Biochemist: A loop glutamate, ringed by binder side chains, marks this site on an ArsR/SmtB family transcription factor from the Rhizobium/Agrobacterium group.

The target is: MRDFTFHPKNASALLNLLAHPARLRVLELVSETEWDVNSLATAVGLKQSALSQHLKKLRDAELVETRRDRQTVLYFCRQEAVGKILKTLRALAHLQGEKRFRRD

The starting nanobody is: EVQLVESGGGLVQPGGSLRLSCAASGFAFNGPYYIGWVRRAPGKGEELVARIAPLIGSTSYADSVKGRFTISADISKNTAYLQMNSLRVEDTAVYYCARLSYPEGGDALTVDYWGQGTLVTVSS

Predicted structure:
């Protein structure tokens, strides 16, 4: 990704794709390890049909990829951008927790 | 209505370069889908030579064109490009711009919308 140019419209579109608790949770899980769809649905707490709709959106943006292991399809994410966004969101939550304690 | 309009094809000598353009209308490039170039040579099947996921800018190429072709997208112009360098006679084909996605349960990209195609001829 050599010529990435930051534009508010492009960033907004990416953020809108991530703006769902289930899709954020999916990305968290598939960034750590590979998952089949049944195990992932259980871990996210969704029906498989609802998870599949979220996975299609993520896969069509290449935020999630698949590989086949015999008869099983495994989902994973290796996009550096996703990792950086998740890390930033975790860091922001930590800073908000520290401020809350200090204000009290 | 989704439309994909290609331009930039023509006759070029081996070793030469061409740049194809694909102007999209009826949808914006900032959604969850792929834009790609599929070529069809006489007497041969279709080959996906390059594709881009415009939302994150990631690209992929067929082995036959790696290092010679570069796909890009300009979101503000709703246009994708294929820069073709070091062209060979075997690159002669009709090149189609395509919008692609994964079918539910499938592991290969399929074409949702085709452009009309632009002819590239590489000949001495």
């Amino acid at each position: 990704m050599r010529d990435f140019t930051f534009h508010p419209k492009n960033a907004s579109a990416l953020l809108n794709l991530l703006a769902h608790p289930a899709r954020l949770r999916v990305l968290e899980l598939v960034s750590e390890t590979e998952w089949d769809v049944n195990s992932l649905a259980t871990a996210v707490g969704l029906k498989q049909s609802a998870l599949s709709q979220h996975l299609k959106k993520l896969r069509d943006a290449e935020l999630v990829e698949t590989r086949r292991d015999r008869q099983t399809v495994l989902y994973f994410c290796r996009q550096e951008a996703v990792g950086k966004i998740l890390k930033t969101l975790r860091a922001l939550a930590h800073l908000q927790g520290e401020k809350r304690f200090r204000r009290d | 209505e989704v439309q994909l309009v290609e331009s930039g094809g023509g006759l070029v000598q081996p070793g030469g370069s061409l740049r194809l353009s694909c102007a999209a209308s009826g949808f914006a490039f900032n959604g969850p889908y792929y834009i790609g170039w599929v070529r069809r040579a006489p007497g041969k099947g279709e080959e996906l030579v390059a594709r881009i996921a415009p939302l994150i800018g990631s690209t992929s190429y067929a082995d036959s064109v790696k290092g010679r072709f570069t796909i890009s997208a300009d979101i503000s112009k709703n246009t994708a490009y294929l820069q073709m360098n070091s062209l060979r006679v075997e690159d002669t084909a009709v090149y189609y711009c395509a919008r692609l996605s994964y079918p539910e349960g499938g592991d290969a990209l399929t074409v949702d919308y085709w452009g009309q195609g632009t002819l590239v001829t590489v000949s001495s």

Structural biologist: Every structure here, like every gain, loss or tie, is computed rather than measured. Numbering is sequential along each chain, with no antibody scheme. Each step alters the parent, meaning the best binder so far, and is compared with it.

Biochemist: What's the predicted effect of glutamate 104 to serine on binding?

Structural biologist: Negative. This CDR3 glutamate only grazes target Ser52, yet the variant has no reliable pose. So faint a contact doesn't explain the loss.

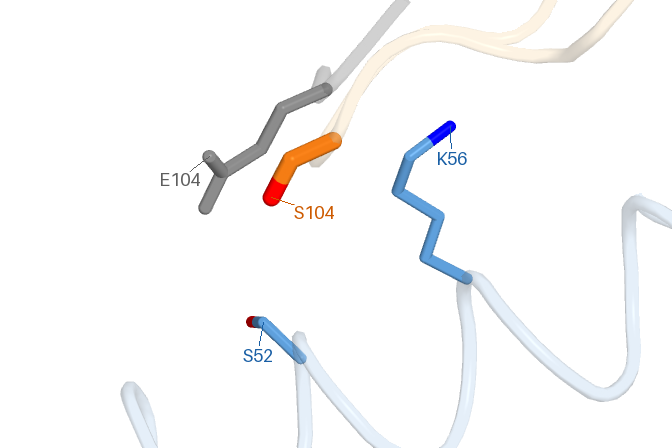
Glutamate 104 to serine, overlaid on the parent's pose, with the old side chain gray, the new one orange, and target Ser52 and Lys56 blue. Here and below, any dashes link polar atoms that lie close in one sampled model; the text follows the consensus of the predictions, so the two can differ.

Biochemist: Serine 101 to aspartate: keep or toss?

Structural biologist: Toss; predicted binding worsens. Ser101 in CDR3 brushes target Lys56 and Asp60. Aspartate leaves the docking uncertain, perhaps because this spot prefers something small and neutral.

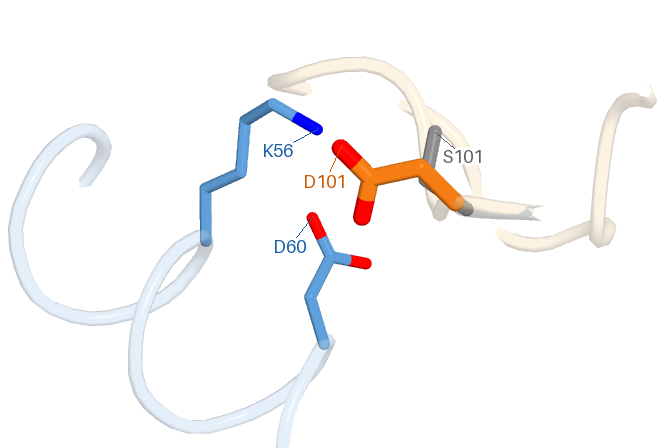
Serine 101 to aspartate on the parent's pose, with target Lys56 and Asp60.

Biochemist: Is modelled binding lower or higher after alanine 53 to lysine plus glutamate 104 to asparagine?

Structural biologist: Lower. Ala53 in CDR2 skims target Ala61 and Glu62, as Glu104 does target Ser52. No convincing pose emerges, and the blame can't be apportioned.

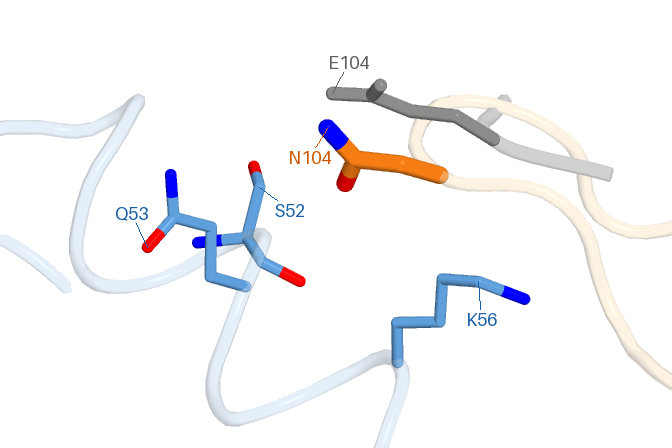
Glutamate 104 to asparagine on the parent's pose, with target Ser52, Gln53 and Lys56.

Biochemist: What's the expected effect of isoleucine 56 to phenylalanine?

Structural biologist: Negative. Ile56 in CDR2 rests against target Glu62 and Gln79. The variant can't be placed reliably; a rigid ring may fit those loops poorly.

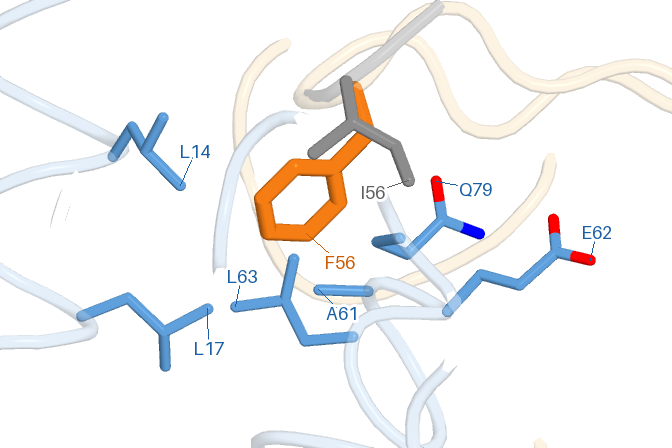
Isoleucine 56 to phenylalanine on the parent's pose, with target residues including Glu62 and Gln79.

Biochemist: Aspartate 107 to leucine: keep or toss?

Structural biologist: Toss; computed binding weakens. Asp107 in CDR3 forms a salt bridge with target Arg68. Leucine has no charge to offer, which may be why the pose becomes doubtful.

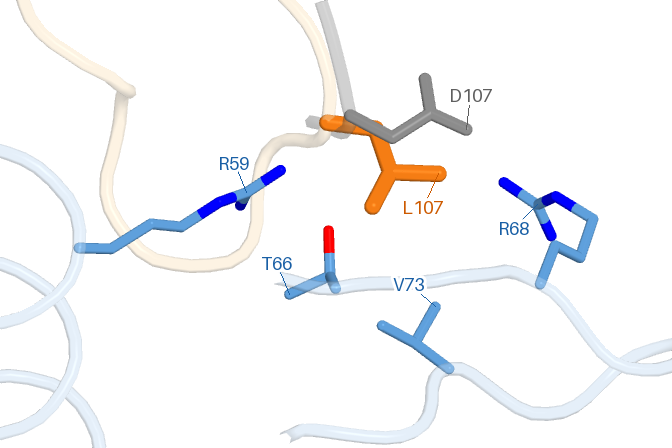
Aspartate 107 to leucine, with target Arg59, Thr66, Arg68 and Val73.

Biochemist: Is predicted binding lower or higher after serine 58 to tyrosine?

Structural biologist: Lower. Ser58 in CDR2 hydrogen-bonds to target Glu62, that loop glutamate. Tyrosine gives no dependable pose, possibly because its hydroxyl sits too far out.

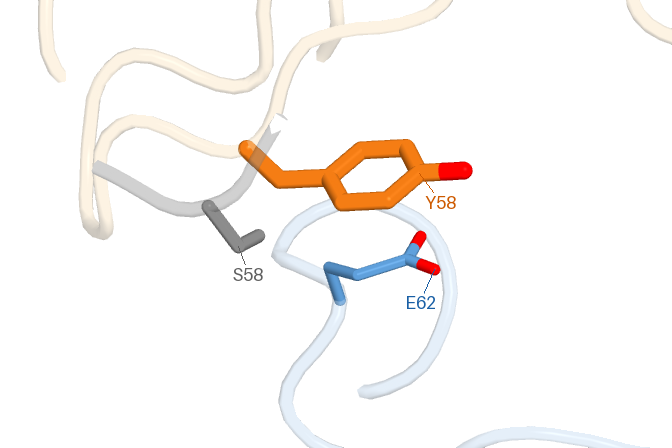
Serine 58 to tyrosine, with target Glu62.

Biochemist: What's the computed effect of tyrosine 102 to glutamine?

Structural biologist: Strongly positive, making this the new parent. Tyr102 in CDR3 has backbone hydrogen bonds with target Lys56 and Asp60; Gln102 has them with Arg59 and Asp60, and still leans on Arg59.

Binder Glu104 now packs against that arginine and forms a salt bridge with it, while binder Tyr34 and Gly106 lose their hydrogen bonds to it. Pro32 in CDR1 gains contact with target Ala61. The slimmer, flexible glutamine may let CDR3 resettle around the arginine.

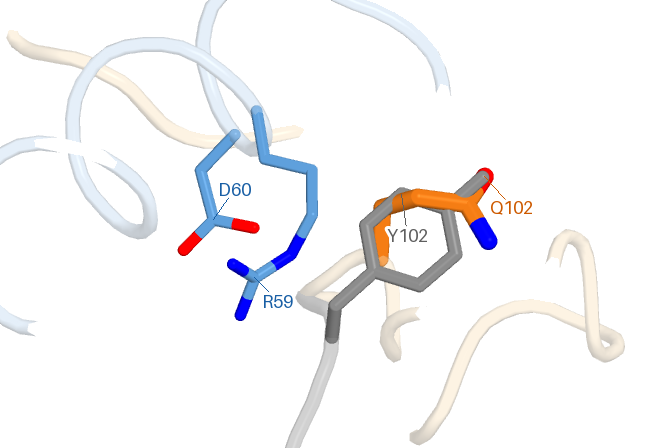
Tyrosine 102 to glutamine, with target Arg59 and Asp60.

Biochemist: Proline 54 to isoleucine with aspartate 107 to glutamate: keep or toss?

Structural biologist: Keep both; predicted binding improves. Neither position, in CDR2 and CDR3 respectively, holds a steady target contact in parent or variant. Binder Ala53 gains packing against target Glu62, while binder Asn30 loses it against target Ala13. The benefit may be indirect, and neither substitution can claim it alone.

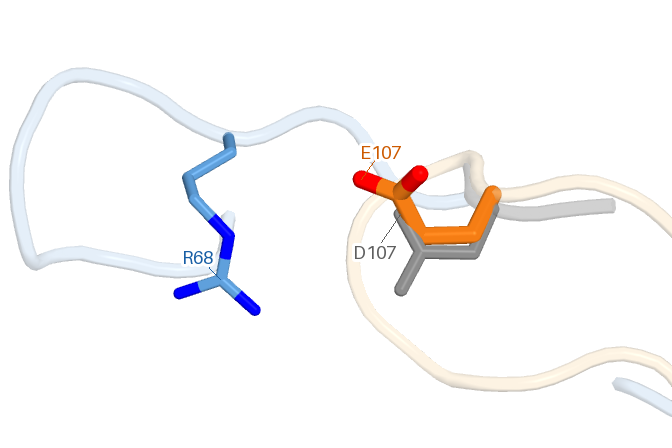
Aspartate 107 to glutamate, with target Arg68.

Biochemist: Is modelled binding lower or higher after tyrosine 33 to phenylalanine?

Structural biologist: Higher, so it carries forward. Either CDR1 residue makes the same backbone-to-backbone hydrogen bond with target Asp60. The contacts don't reveal why dropping the hydroxyl helps.

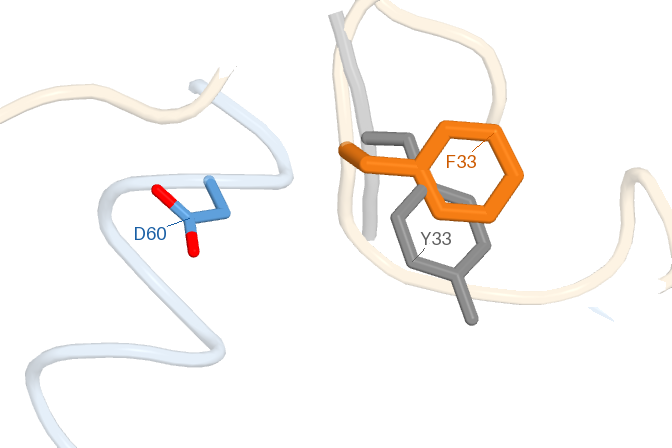
Tyrosine 33 to phenylalanine, with target Asp60.

Biochemist: What's the predicted effect of glycine 105 to aspartate?

Structural biologist: Strongly negative. Gly105 in CDR3 has a backbone hydrogen bond to Thr66 on a target strand, whereas aspartate merely brushes target Arg68 and Val73. Binder Glu104 picks up a backbone bond to Thr66 but loses its salt bridge with target Arg59. Adding a side chain seems to shift the loop.

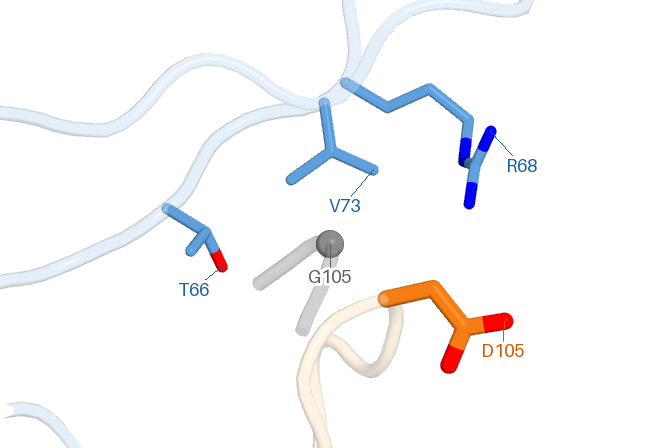
Glycine 105 to aspartate, with target Thr66, Arg68 and Val73.

Biochemist: Isoleucine 54 to tyrosine: keep or toss?

Structural biologist: Toss; expected binding falls. Isoleucine has no lasting target contact, and tyrosine only just reaches target Asn10, leaving the cause unclear.

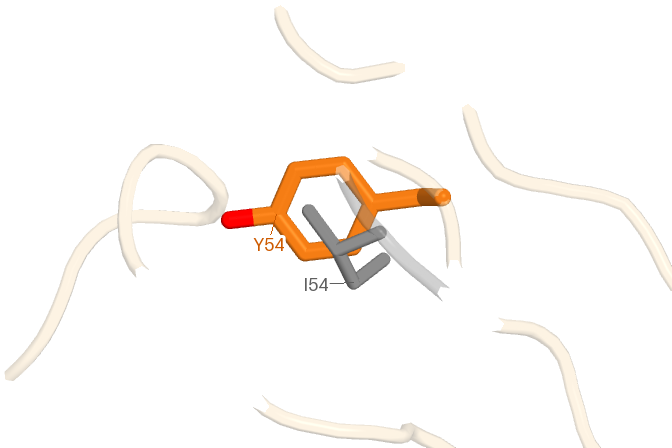
Isoleucine 54 to tyrosine, with no target residue close enough to draw.

Biochemist: Is computed binding lower or higher after glycine 105 to leucine?

Structural biologist: Much lower, with no trustworthy pose. Glycine's bond to target Thr66 may need a close approach or backbone angles that other residues struggle to adopt.

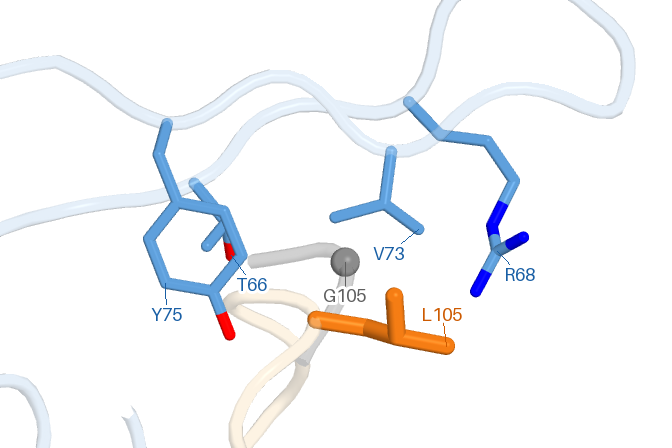
Glycine 105 to leucine on the parent's pose, with target Thr66, Arg68, Val73 and Tyr75.

Biochemist: What's the modelled effect of tyrosine 34 to asparagine plus glycine 105 to glutamine?

Structural biologist: Strongly negative. Tyr34 in CDR1 lies against target Asp60 and Glu62, and Gly105 bonds to target Thr66; the variant docks unconvincingly. Losing glycine could be enough, so asparagine's share is unknown.

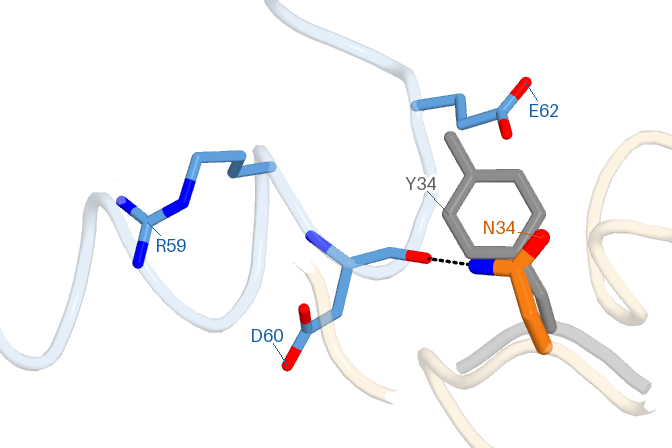
Tyrosine 34 to asparagine, with target Arg59, Asp60 and Glu62.

Biochemist: Glutamate 104 to aspartate: keep or toss?

Structural biologist: Toss; predicted binding drops sharply. Aspartate retains the salt bridge with target Arg59 and hydrogen bond with target Tyr75, but stops packing against that tyrosine. Binder Gly105 loses target Thr66 and binder Pro32 loses target Lys57, though binder Ile54 gains a backbone bond to target Asn10. The shorter acid may pull the loop out of place to reach its partners.

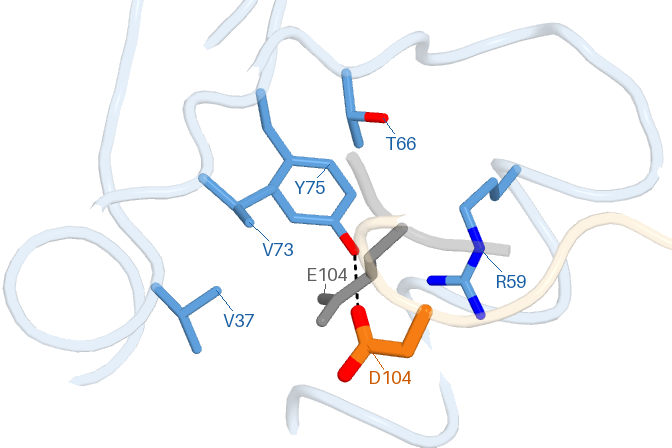
Glutamate 104 to aspartate, with target residues including Arg59, Thr66 and Tyr75.

Biochemist: Is expected binding lower or higher after serine 101 to tyrosine?

Structural biologist: Much lower. Both residues only graze target Lys56 and Asp60, so the contacts offer no explanation. With aspartate also losing here, the loop may need a small residue.

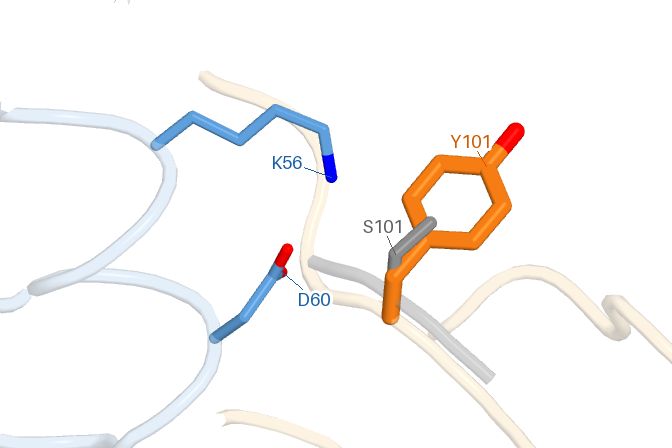
Serine 101 to tyrosine, with target Lys56 and Asp60.

Biochemist: What's the computed effect of proline 32 to aspartate?

Structural biologist: Strongly negative. Proline nestles against Lys57, Asp60 and Ala61 on a target helix, while aspartate yields no reliable pose. Lost rigidity or repulsion from Asp60 could be responsible.

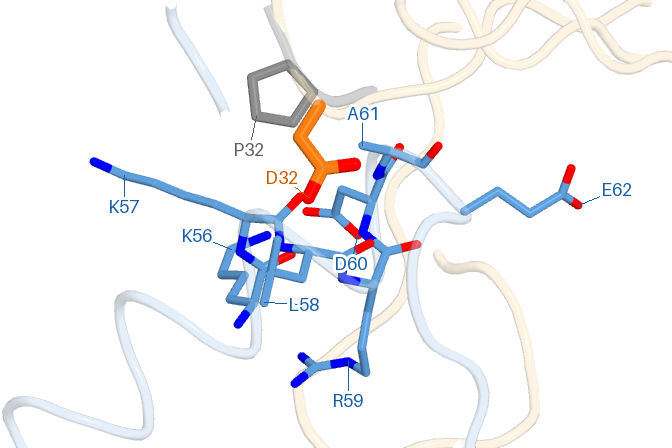
Proline 32 to aspartate on the parent's pose, with target Lys56 through Glu62.

Biochemist: Tyrosine 34 to tryptophan: keep or toss?

Structural biologist: Toss; modelled binding worsens. Both rings press against target Asp60 and Glu62. Tryptophan may fit less neatly, but the unchanged contacts don't establish that.

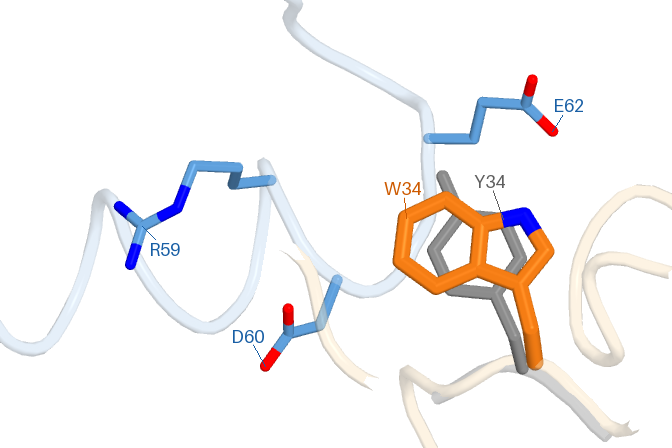
Tyrosine 34 to tryptophan, with target Arg59, Asp60 and Glu62.

Biochemist: Is predicted binding lower or higher after isoleucine 52 to glutamine?

Structural biologist: Neither; essentially the same, so the parent stays. This CDR2 position makes no persistent target contact with either residue, which may explain the tolerance.

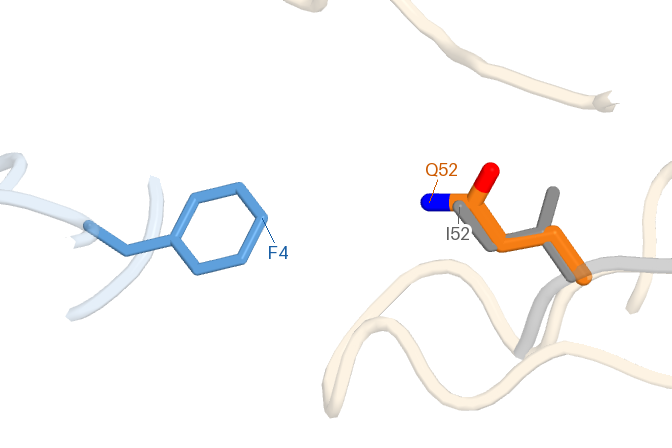
Isoleucine 52 to glutamine, with target Phe4.

Biochemist: Which design comes out best?

Structural biologist: The one combining tyrosine 33 to phenylalanine, proline 54 to isoleucine, tyrosine 102 to glutamine and aspartate 107 to glutamate. Its predicted binding is far better than the starting design's, and its interface is confidently modelled.

Its sequence is: EVQLVESGGGLVQPGGSLRLSCAASGFAFNGPFYIGWVRRAPGKGEELVARIAILIGSTSYADSVKGRFTISADISKNTAYLQMNSLRVEDTAVYYCARLSQPEGGEALTVDYWGQGTLVTVSS

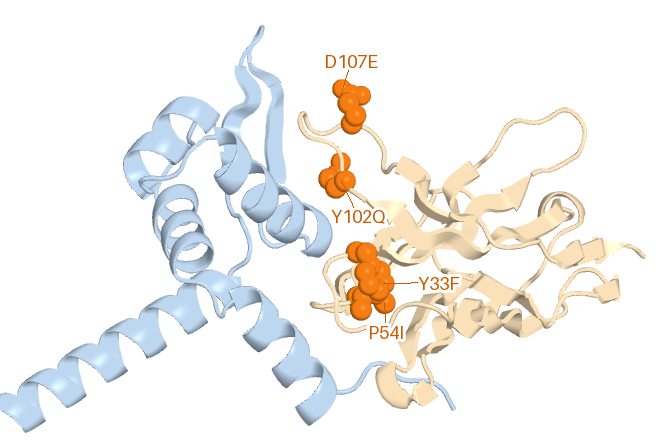
The whole final complex, with the target pale blue, the binder pale orange, and side chains that differ from the start as orange spheres.

Biochemist: So what does this target want from a binder?

Structural biologist: The predictions favor a close fit around target Arg59, Asp60 and Glu62. In CDR3, that means glutamine at 102 against Arg59, glutamate's full reach at 104 toward Arg59 and target Tyr75, and glycines at 105 and 106 bonding to target Thr66.

In CDR1, they favor proline at 32 against the helix, phenylalanine at 33 and tyrosine at 34. CDR2 surrounds target Glu62 with Arg51's positive charge, Ser58's short hydroxyl side chain and packing from Ala53 and Ile56. Binder Leu55 adds hydrophobic contact with target Ala13 and Leu17, and framework Ile75 meets target Asn10.

They argue against replacing the binder's Gly105, shortening Glu104, enlarging Ser101 or putting an acid at 32, and against aromatic rings at 54, 56 or 58. Even a substitution that preserves charge can cost a great deal when its length differs.